# Substitutions in a minibinder against an archaeal cofactor biosynthesis protein

The binder covered the C-terminal helix of its target, along with neighbouring strands and loops. That helix offered a hydrophobic face with charged residues at one end. The target was an archaeal dinitrogenase iron-molybdenum cofactor biosynthesis domain-containing protein, possibly a single domain of it, and the binder was a helical miniprotein of 74 residues.

Target sequence: MSVTRVAIGTIGNKGLHDQVSEAFAKAKTFTLVNIEDNKVKDVKVVKNPAASMTHGRGPVVVQALLDHNVKVVIGSEFGPGISAMFDKHRIHRMKVKAKTPVMDVVKEFAFSFLKLCID

Starting binder sequence: MSRNLIGDLYLIYVSMATDGKSYEQIKKRIFKELKKNGVKLSDKEVDRYIKFFKKAAEMWAADPDLMIERMSRQ

This is the structural model for those sequences.
């Protein structure tokens, strides 16, 4: 049994009905989607611990996501510092447009996987 | 047919298959979703999608970390 946790930078607390925020590190919340056997099993919203910080967000955000066993991050923009930290920890980044509904992000993630399976 | 709809159909397939639903139950549900989206596919075209979804689900189950790594290289 495998569990993949995906963190989406979001603007609120509406779960699957929320929208992707602007820059990932500045998101007010992270919407955590647990995928078990490629099925959405659970959706959890957590506050970004760096939301009120003026600088130095990257390390705080990355540590929080590591504590949640996140393997994939999805957002509209990733700064170079946080990107390097994600690469170091083998956390995959997926870019989507800001304001994309979370439900559509989940469907796009599924399609991106299916695309790998086409020859 | 849109990328979003194809992804949605796959998620429907995986959810129902892991719940132990029959092939016919899954197929009926996929036709319902296609109809909702104004898409018409033949019976054989839907069979091809289900066969593909099953293979994809098996690839994920075999090594999900490898699949994620490959997605990052796209």
């Amino acid at each position: 049994m495998s569990v993949t946790r995906v963190a989406i930078g979001t603007i609120g607390n509406k779960g699957l009905h929320d929208q992707v925020s602007e820059a990932f590190a500045k998101a007010k919340t992270f919407t955590l989607v647990n995928i078990e056997d490629n099925k959405v099993k659970d959706v959890k919203v957590v506050k970004n611990p760096a939301a009120s910080m003026t600088h130095g967000r990257g390390p705080v955000v990355v540590q929080a996501l590591l504590d949640h066993n996140v393997k994939v991050v999805i957002g509209s923009e990733f700064g170079p510092g946080i990107s390097a930290m994600f690469d170091k920890h083998r956390i995959h980044r997926m870019k989507v447009k800001a304001k994309t509904p979370v439900m559509d992000v989940v469907k796009e993630f599924a399609f991106s996987f299916l695309k790998l399976c086409i020859d | 047919m849109s990328r979003n709809l194809i992804g949605d159909l796959y998620l429907i397939y995986v959810s129902m298959a892991t719940d132990g639903k029959s092939y016919e139950q899954i197929k009926k549900r996929i036709f319902k979703e296609l109809k909702k989206n104004g898409v018409k596919l033949s019976d054989k075209e839907v069979d091809r999608y289900i066969k593909f979804f099953k293979k994809a689900a098996e690839m994920w189950a075999a090594d999900p970390d490898l699949m994620i790594e490959r997605m990052s290289r796209q």

All structures and outcomes here were computed, with no affinity measurements behind them. The starting design served as the initial running best.

## Trial 1: N4L/V14T

In binder helix 1, N4 lay against target K107, and V14 against target N38 and K39. The modelled interface improved greatly, and this variant became the running best. L4 rested on target D104 and E108, while T14 hydrogen-bonded to the backbone of N38. Leucine may have covered the aliphatic parts of the acidic side chains, and threonine added a hydroxyl while keeping valine's shape. Their contributions could not be separated.

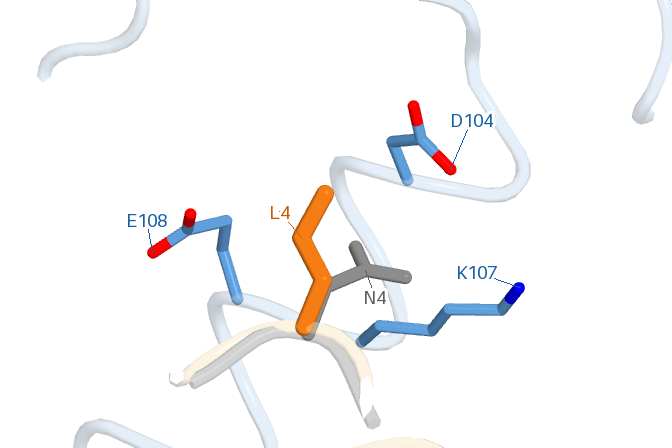
N4L beside target D104, K107 and E108, with the old side chain in gray, the new one in orange and the target's residues in blue. Here and below, any dashes link polar atoms that lie close in one sampled model; some don't hold up in repeat predictions, and the text doesn't count them.

## Trial 2: A61N/S72A

Binder A61, in helix 3, had no persistent target contact, and S72, in helix 4, touched target H92. The pair was predicted to impair binding severely. The variant could not be placed reliably on the target, a result the earlier contacts did not explain.

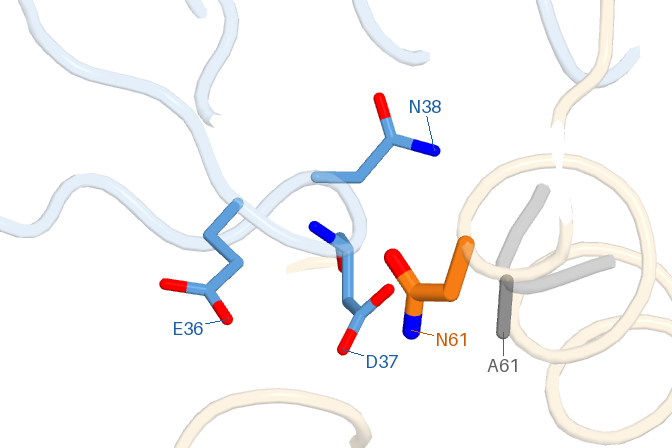
A61N laid onto the earlier design's pose, near target E36, D37 and N38.

## Trial 3: L11F/A61S

Binder L11 sat against target V106, K107 and A110, while A61 had no lasting partner. By the model, the variant was far less likely to bind, and its position was uncertain. A rigid ring may have been too bulky for the leucine's site, though A61S could also have contributed.

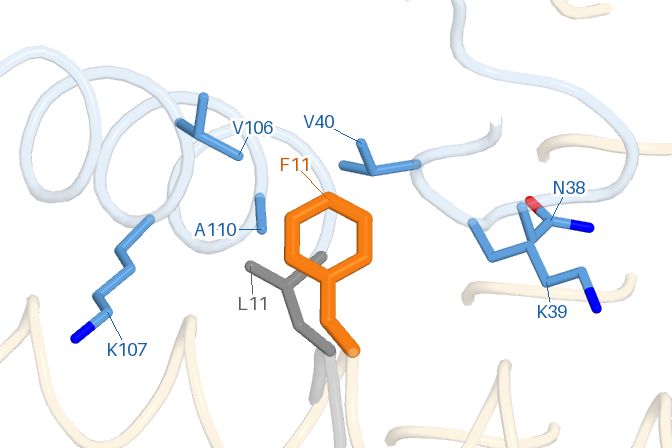
L11F among target N38, K39, V40, V106, K107 and A110.

## Trial 4: L4N/W60F

Binder L4, which touched target D104 and E108, reverted to asparagine, and W60 in helix 3, which lay on F109 and F113, became phenylalanine. This design came out far behind in the prediction. N4 returned to K107, and binder R3 stopped packing against E108. F60 touched N38 and F113 but missed F109, so the smaller ring may have left that aromatic patch less well covered.

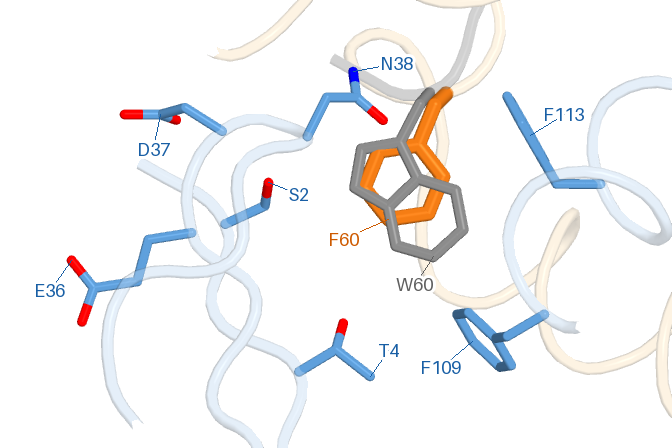
W60F with target S2, T4, E36, D37, N38, F109 and F113.

## Trial 5: M59F/M67I

Binder M59 rested on target C117, and M67 on F113. The modelled interface deteriorated sharply, leaving no dependable placement. Flexible methionines may have fitted the target helix in ways that a ring or a β-branched side chain could not.

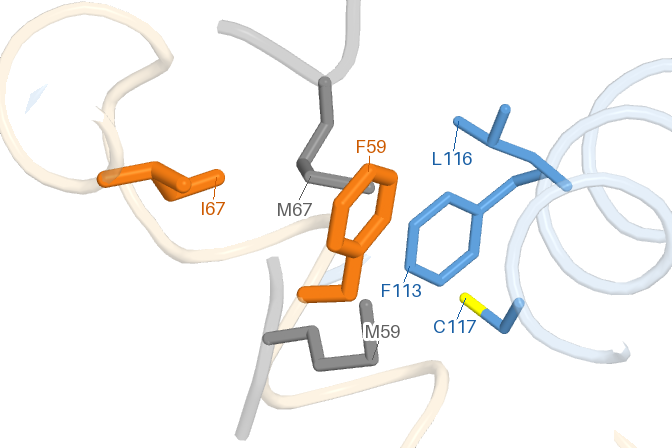
M59F/M67I laid onto the earlier design's pose, beside target F113, L116 and C117.

## Trial 6: A56V/R70A

Binder A56, in helix 3, met target F113 and C117, while R70, in helix 4, leaned on L116. A large impairment of binding was predicted. V56 additionally reached L114 and A70 still touched L116, but binder Y10 lost F113. Valine's extra bulk may have disturbed close packing at the centre, although the loss of arginine's long side chain could also have mattered.

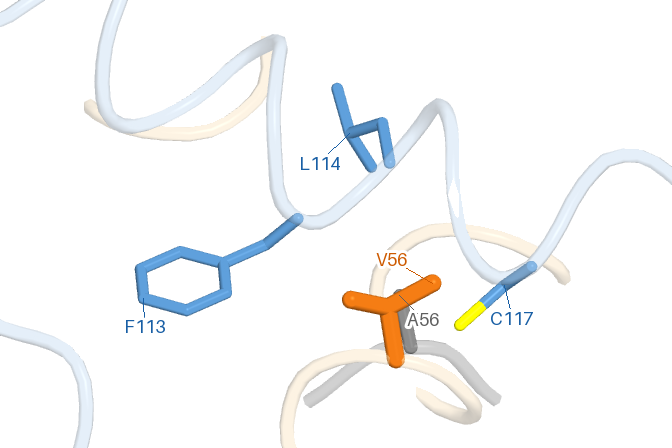
A56V against target F113, L114 and C117.

## Trial 7: I6L/T14I

In binder helix 1, I6 touched target F111, and T14 hydrogen-bonded to the N38 backbone. The model made this variant much less likely to bind. L6 reached both F111 and L114, whereas I14 lay against N38 and K39 without the hydrogen bond. Losing that bond was a plausible cause, since isoleucine, like the original valine, lacks a hydroxyl.

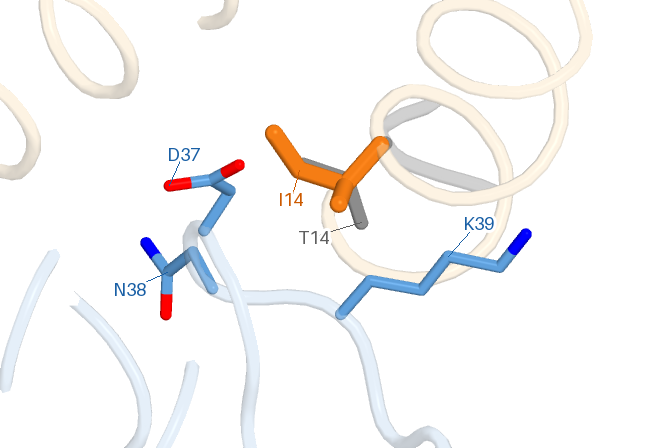
T14I beside target D37, N38 and K39.

## Trial 8: A61G/R70M

Binder A61 made no consistent contact, and R70 lay on target L116. In the prediction, the pair fell well behind the running best and had no trustworthy docked arrangement. Glycine may have loosened helix 3, or the loss of arginine may have hurt helix 4.

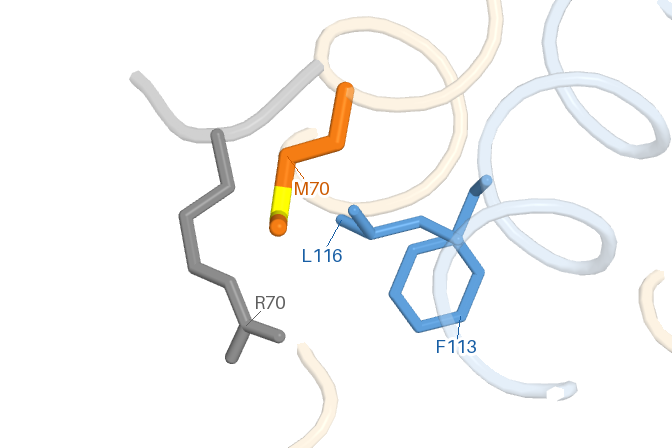
R70M laid onto the earlier design's pose, near target F113 and L116.

## Trial 9: D8S/R48E

Binder D8 touched target K107, while R48 in helix 3 had no regular target partner. Predicted binding was essentially unchanged, and the running best was kept. S8 still met K107, and E48 stayed clear of the interface. Neither original charge appeared essential.

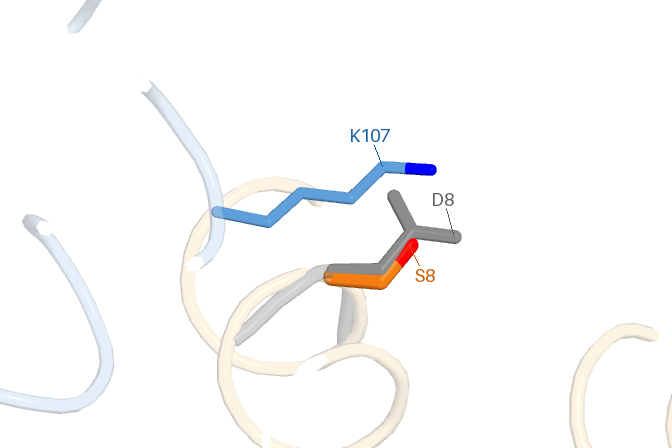
D8S next to target K107.

## Trial 10: L4F/I6P

Binder L4 covered target D104 and E108, and I6 met F111. These substitutions were predicted to impair binding heavily, and the model found no convincing placement. Proline cannot donate a backbone hydrogen bond and may have distorted helix 1, masking any separate effect of L4F.

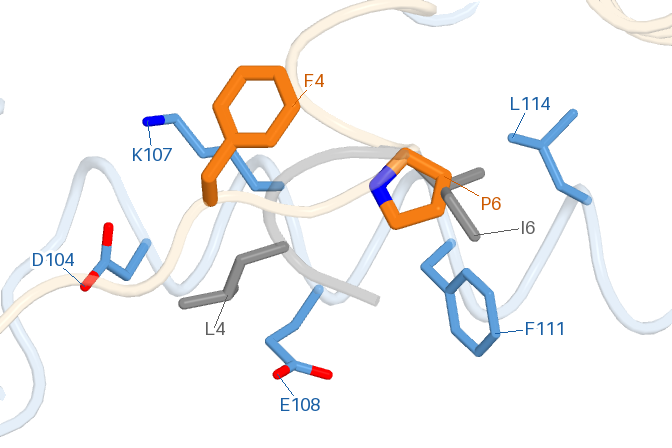
L4F/I6P laid onto the earlier design's pose, with target D104, K107, E108, F111 and L114.

## Trial 11: F53I/R70K/M71F

Binder F53 touched target L114, R70 touched L116, and M71 nestled among F109, S112 and F113. The variant was far less likely to bind, by the model, and its docking was unreliable. A ring at position 71 may have crowded the target's phenylalanines, but any of the substitutions could have been responsible.

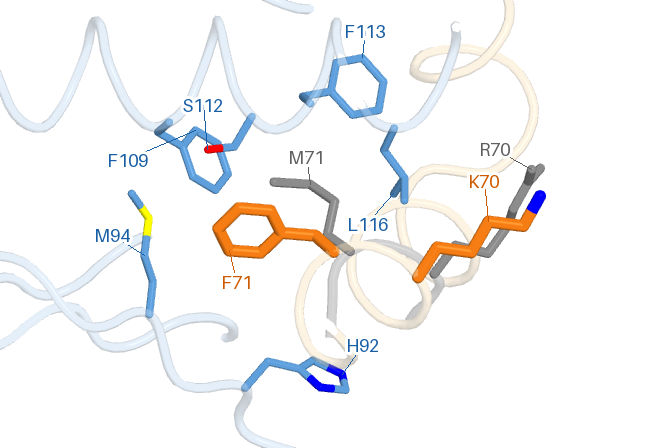
M71F and R70K with target H92, M94, F109, S112, F113 and L116.

## Trial 12: D8G/A61N/S72A

Binder D8 lay against target K107, A61 lacked a stable contact, and S72 met H92. The combination came out ahead in the prediction and became the running best. G8 only grazed K107, N61 brushed D37 and N38, and A72 remained on H92. Since A61N/S72A had fared badly in trial 2, D8G made the difference in this combination, though the contacts did not show why.

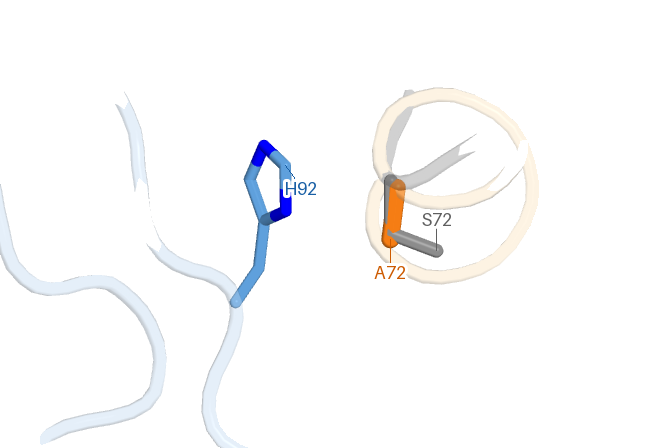
S72A beside target H92.

## Trial 13: I6L/S22T

Binder I6 rested on target F111, while S22 sat in a loop with no sustained target contact. The pair was predicted to improve binding and was carried forward. L6 spanned F111 and L114, T22 stayed off the interface, and binder Q74 gained a hydrogen bond to target S112. Leucine's wider hydrophobic coverage may have helped. That would point to T14I as the problem in trial 7, although the background differed.

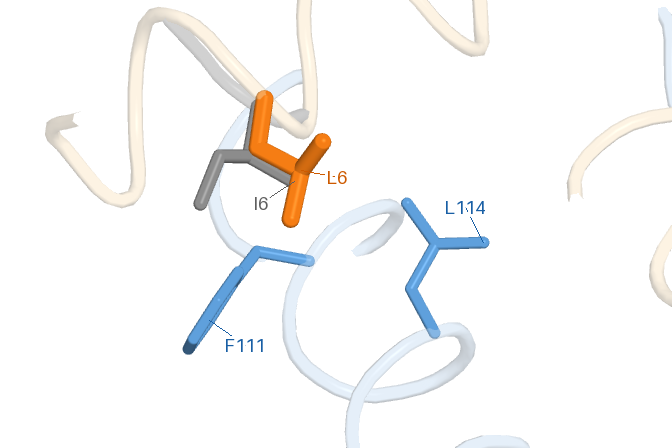
I6L against target F111 and L114.

## Trial 14: L6Y/F53L/A57P

Binder L6 touched target F111 and L114, F53 also met L114, and A57 lightly contacted N38. The modelled interface deteriorated drastically, with no well-defined complex. Proline within helix 3 was a likely source of disruption, though the other substitutions also altered packing around L114.

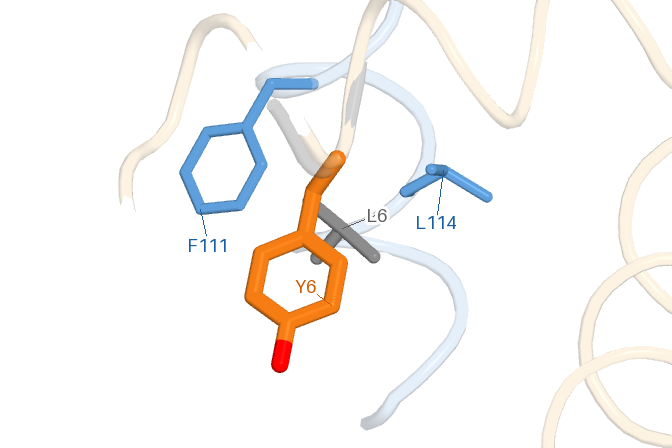
L6Y near target F111 and L114.

## Trial 15: F52Y/F53L/D65P

Binder F52 covered target L114, C117 and I118, F53 touched L114, and D65 formed a salt bridge with K71. The prediction put this variant far behind. Y52 kept only I118, L53 still met L114, and P65 touched target M1 with no salt bridge. Binder A56, W60 and N61 also lost contacts, suggesting that helix 3 sat less snugly.

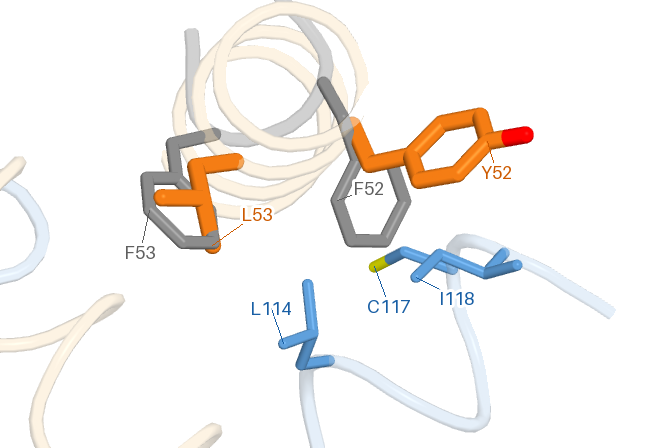
F52Y/F53L beside target L114, C117 and I118.

## Trial 16: L4H/L6F

Binder L4 lay on target D104 and E108, and L6 on F111 and L114. With both replaced, the design was less likely to bind, by the model. H4 touched D104, K107 and E108 and hydrogen-bonded to E108, F6 kept the leucine's partners, and binder N61 lost D37. The contacts offered no clear reason for the decline.

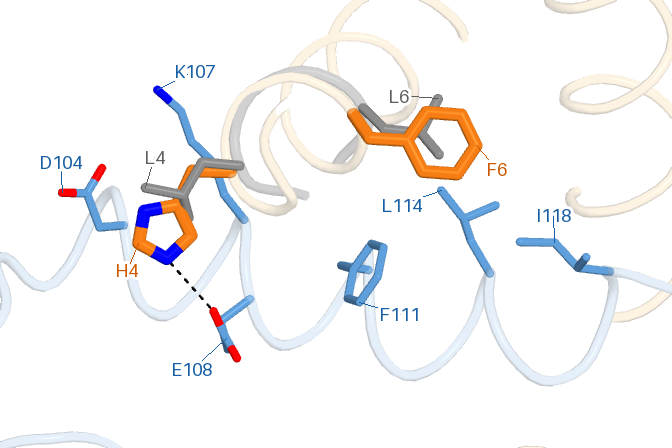
L4H/L6F with target D104, K107, E108, F111, L114 and I118.

## Trial 17: Y10W/I68V

Binder Y10 hydrogen-bonded to target N38 and lay against F113 and L114, while I68 met target T4, V72 and H92. Binding was predicted to be greatly impaired. W10 added A110 but lost the hydrogen bond, V68 reached only T4, and binder W60 lost T4 and F109. The missing tyrosine hydroxyl and the shorter side chain at 68 may both have counted.

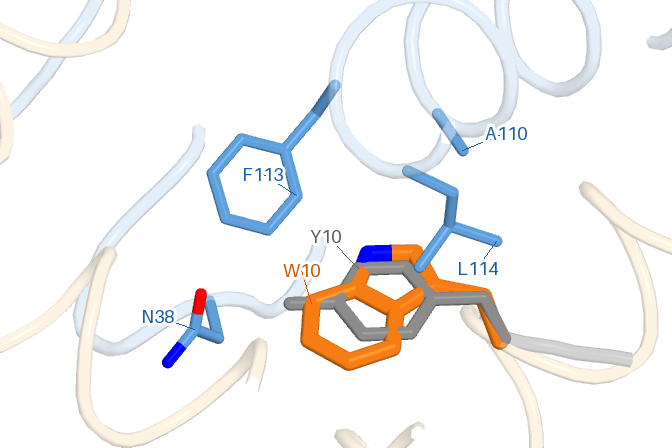
Y10W among target N38, A110, F113 and L114.

## Trial 18: R3Q/M59G/I68S

Binder R3 formed a salt bridge with target E108 and touched F111, M59 met C117, and I68 covered T4, V72 and H92. A steep deterioration of the modelled interface followed, and no credible placement emerged. Removing a charge partner and hydrophobic side chains together probably left too little to hold the binder.

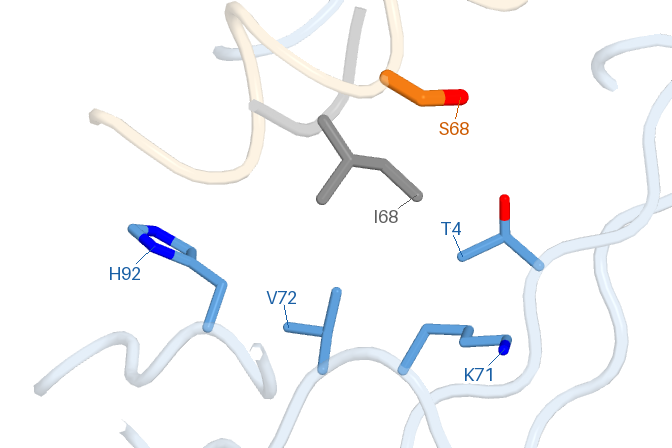
I68S near target T4, K71, V72 and H92.

## Trial 19: Y10V/Q74N

Binder Y10 linked target N38, F113 and L114, and the terminal Q74 hydrogen-bonded to S112, including its backbone. This pair came out a long way behind in the prediction. V10 touched only A110 and L114, N74 merely skimmed L116, and binder F52 lost L114 and C117. Both new side chains seemed too short to reach the old partners, and valine could not replace tyrosine's hydrogen bond.

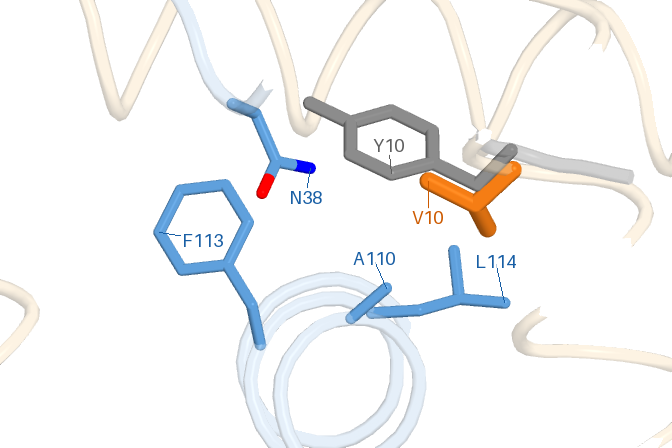
Y10V with target N38, A110, F113 and L114.

## The final design

The overall best was the design from trial 13, carrying N4L/I6L/D8G/V14T/S22T/A61N/S72A. It had a confidently modelled interface and came out far ahead of the start in the prediction.

Final binder sequence: MSRLLLGGLYLIYTSMATDGKTYEQIKKRIFKELKKNGVKLSDKEVDRYIKFFKKAAEMWNADPDLMIERMARQ

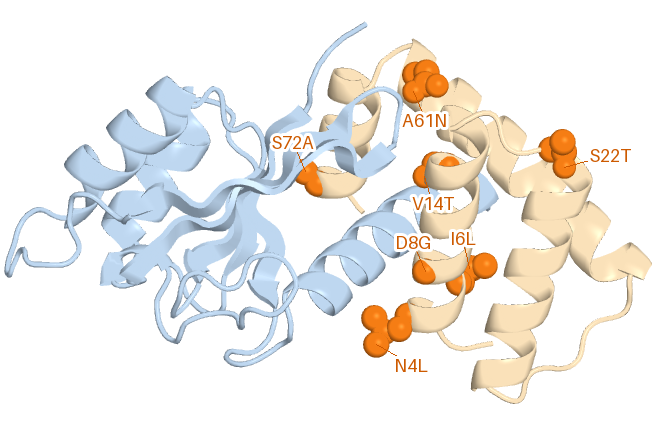
The whole final complex, with the target in pale blue, the binder in pale orange and side chains that differ from the start as orange spheres.

## What this target wants from a binder

The predictions favored close hydrophobic coverage of the target's C-terminal helix, centred on F113, L114 and C117. On the binder, this meant aromatic Y10, F52, F53 and W60, a small A56, leucines at 4, 6 and 11, and flexible methionines at 59, 67 and 71. Binder I68 extended that coverage onto the target's strands.

Around this core, the favored designs offered target N38 hydroxyl groups from Y10 and T14, and reached S112 with Q74. Binder R3, D19 and D65 paired with target E108, K39 and K71, respectively, while R70 lay along L116. An acid at binder position 8 appeared dispensable.

The predictions disfavored variants with prolines in the contacting helices, new rings in place of interface leucines or methionines, shorter side chains at 68, or no hydroxyl at 10 or 14. Because substitutions were made in groups, these remained inferred preferences, and positions 61 and 72 showed how strongly an outcome could depend on the rest of the sequence.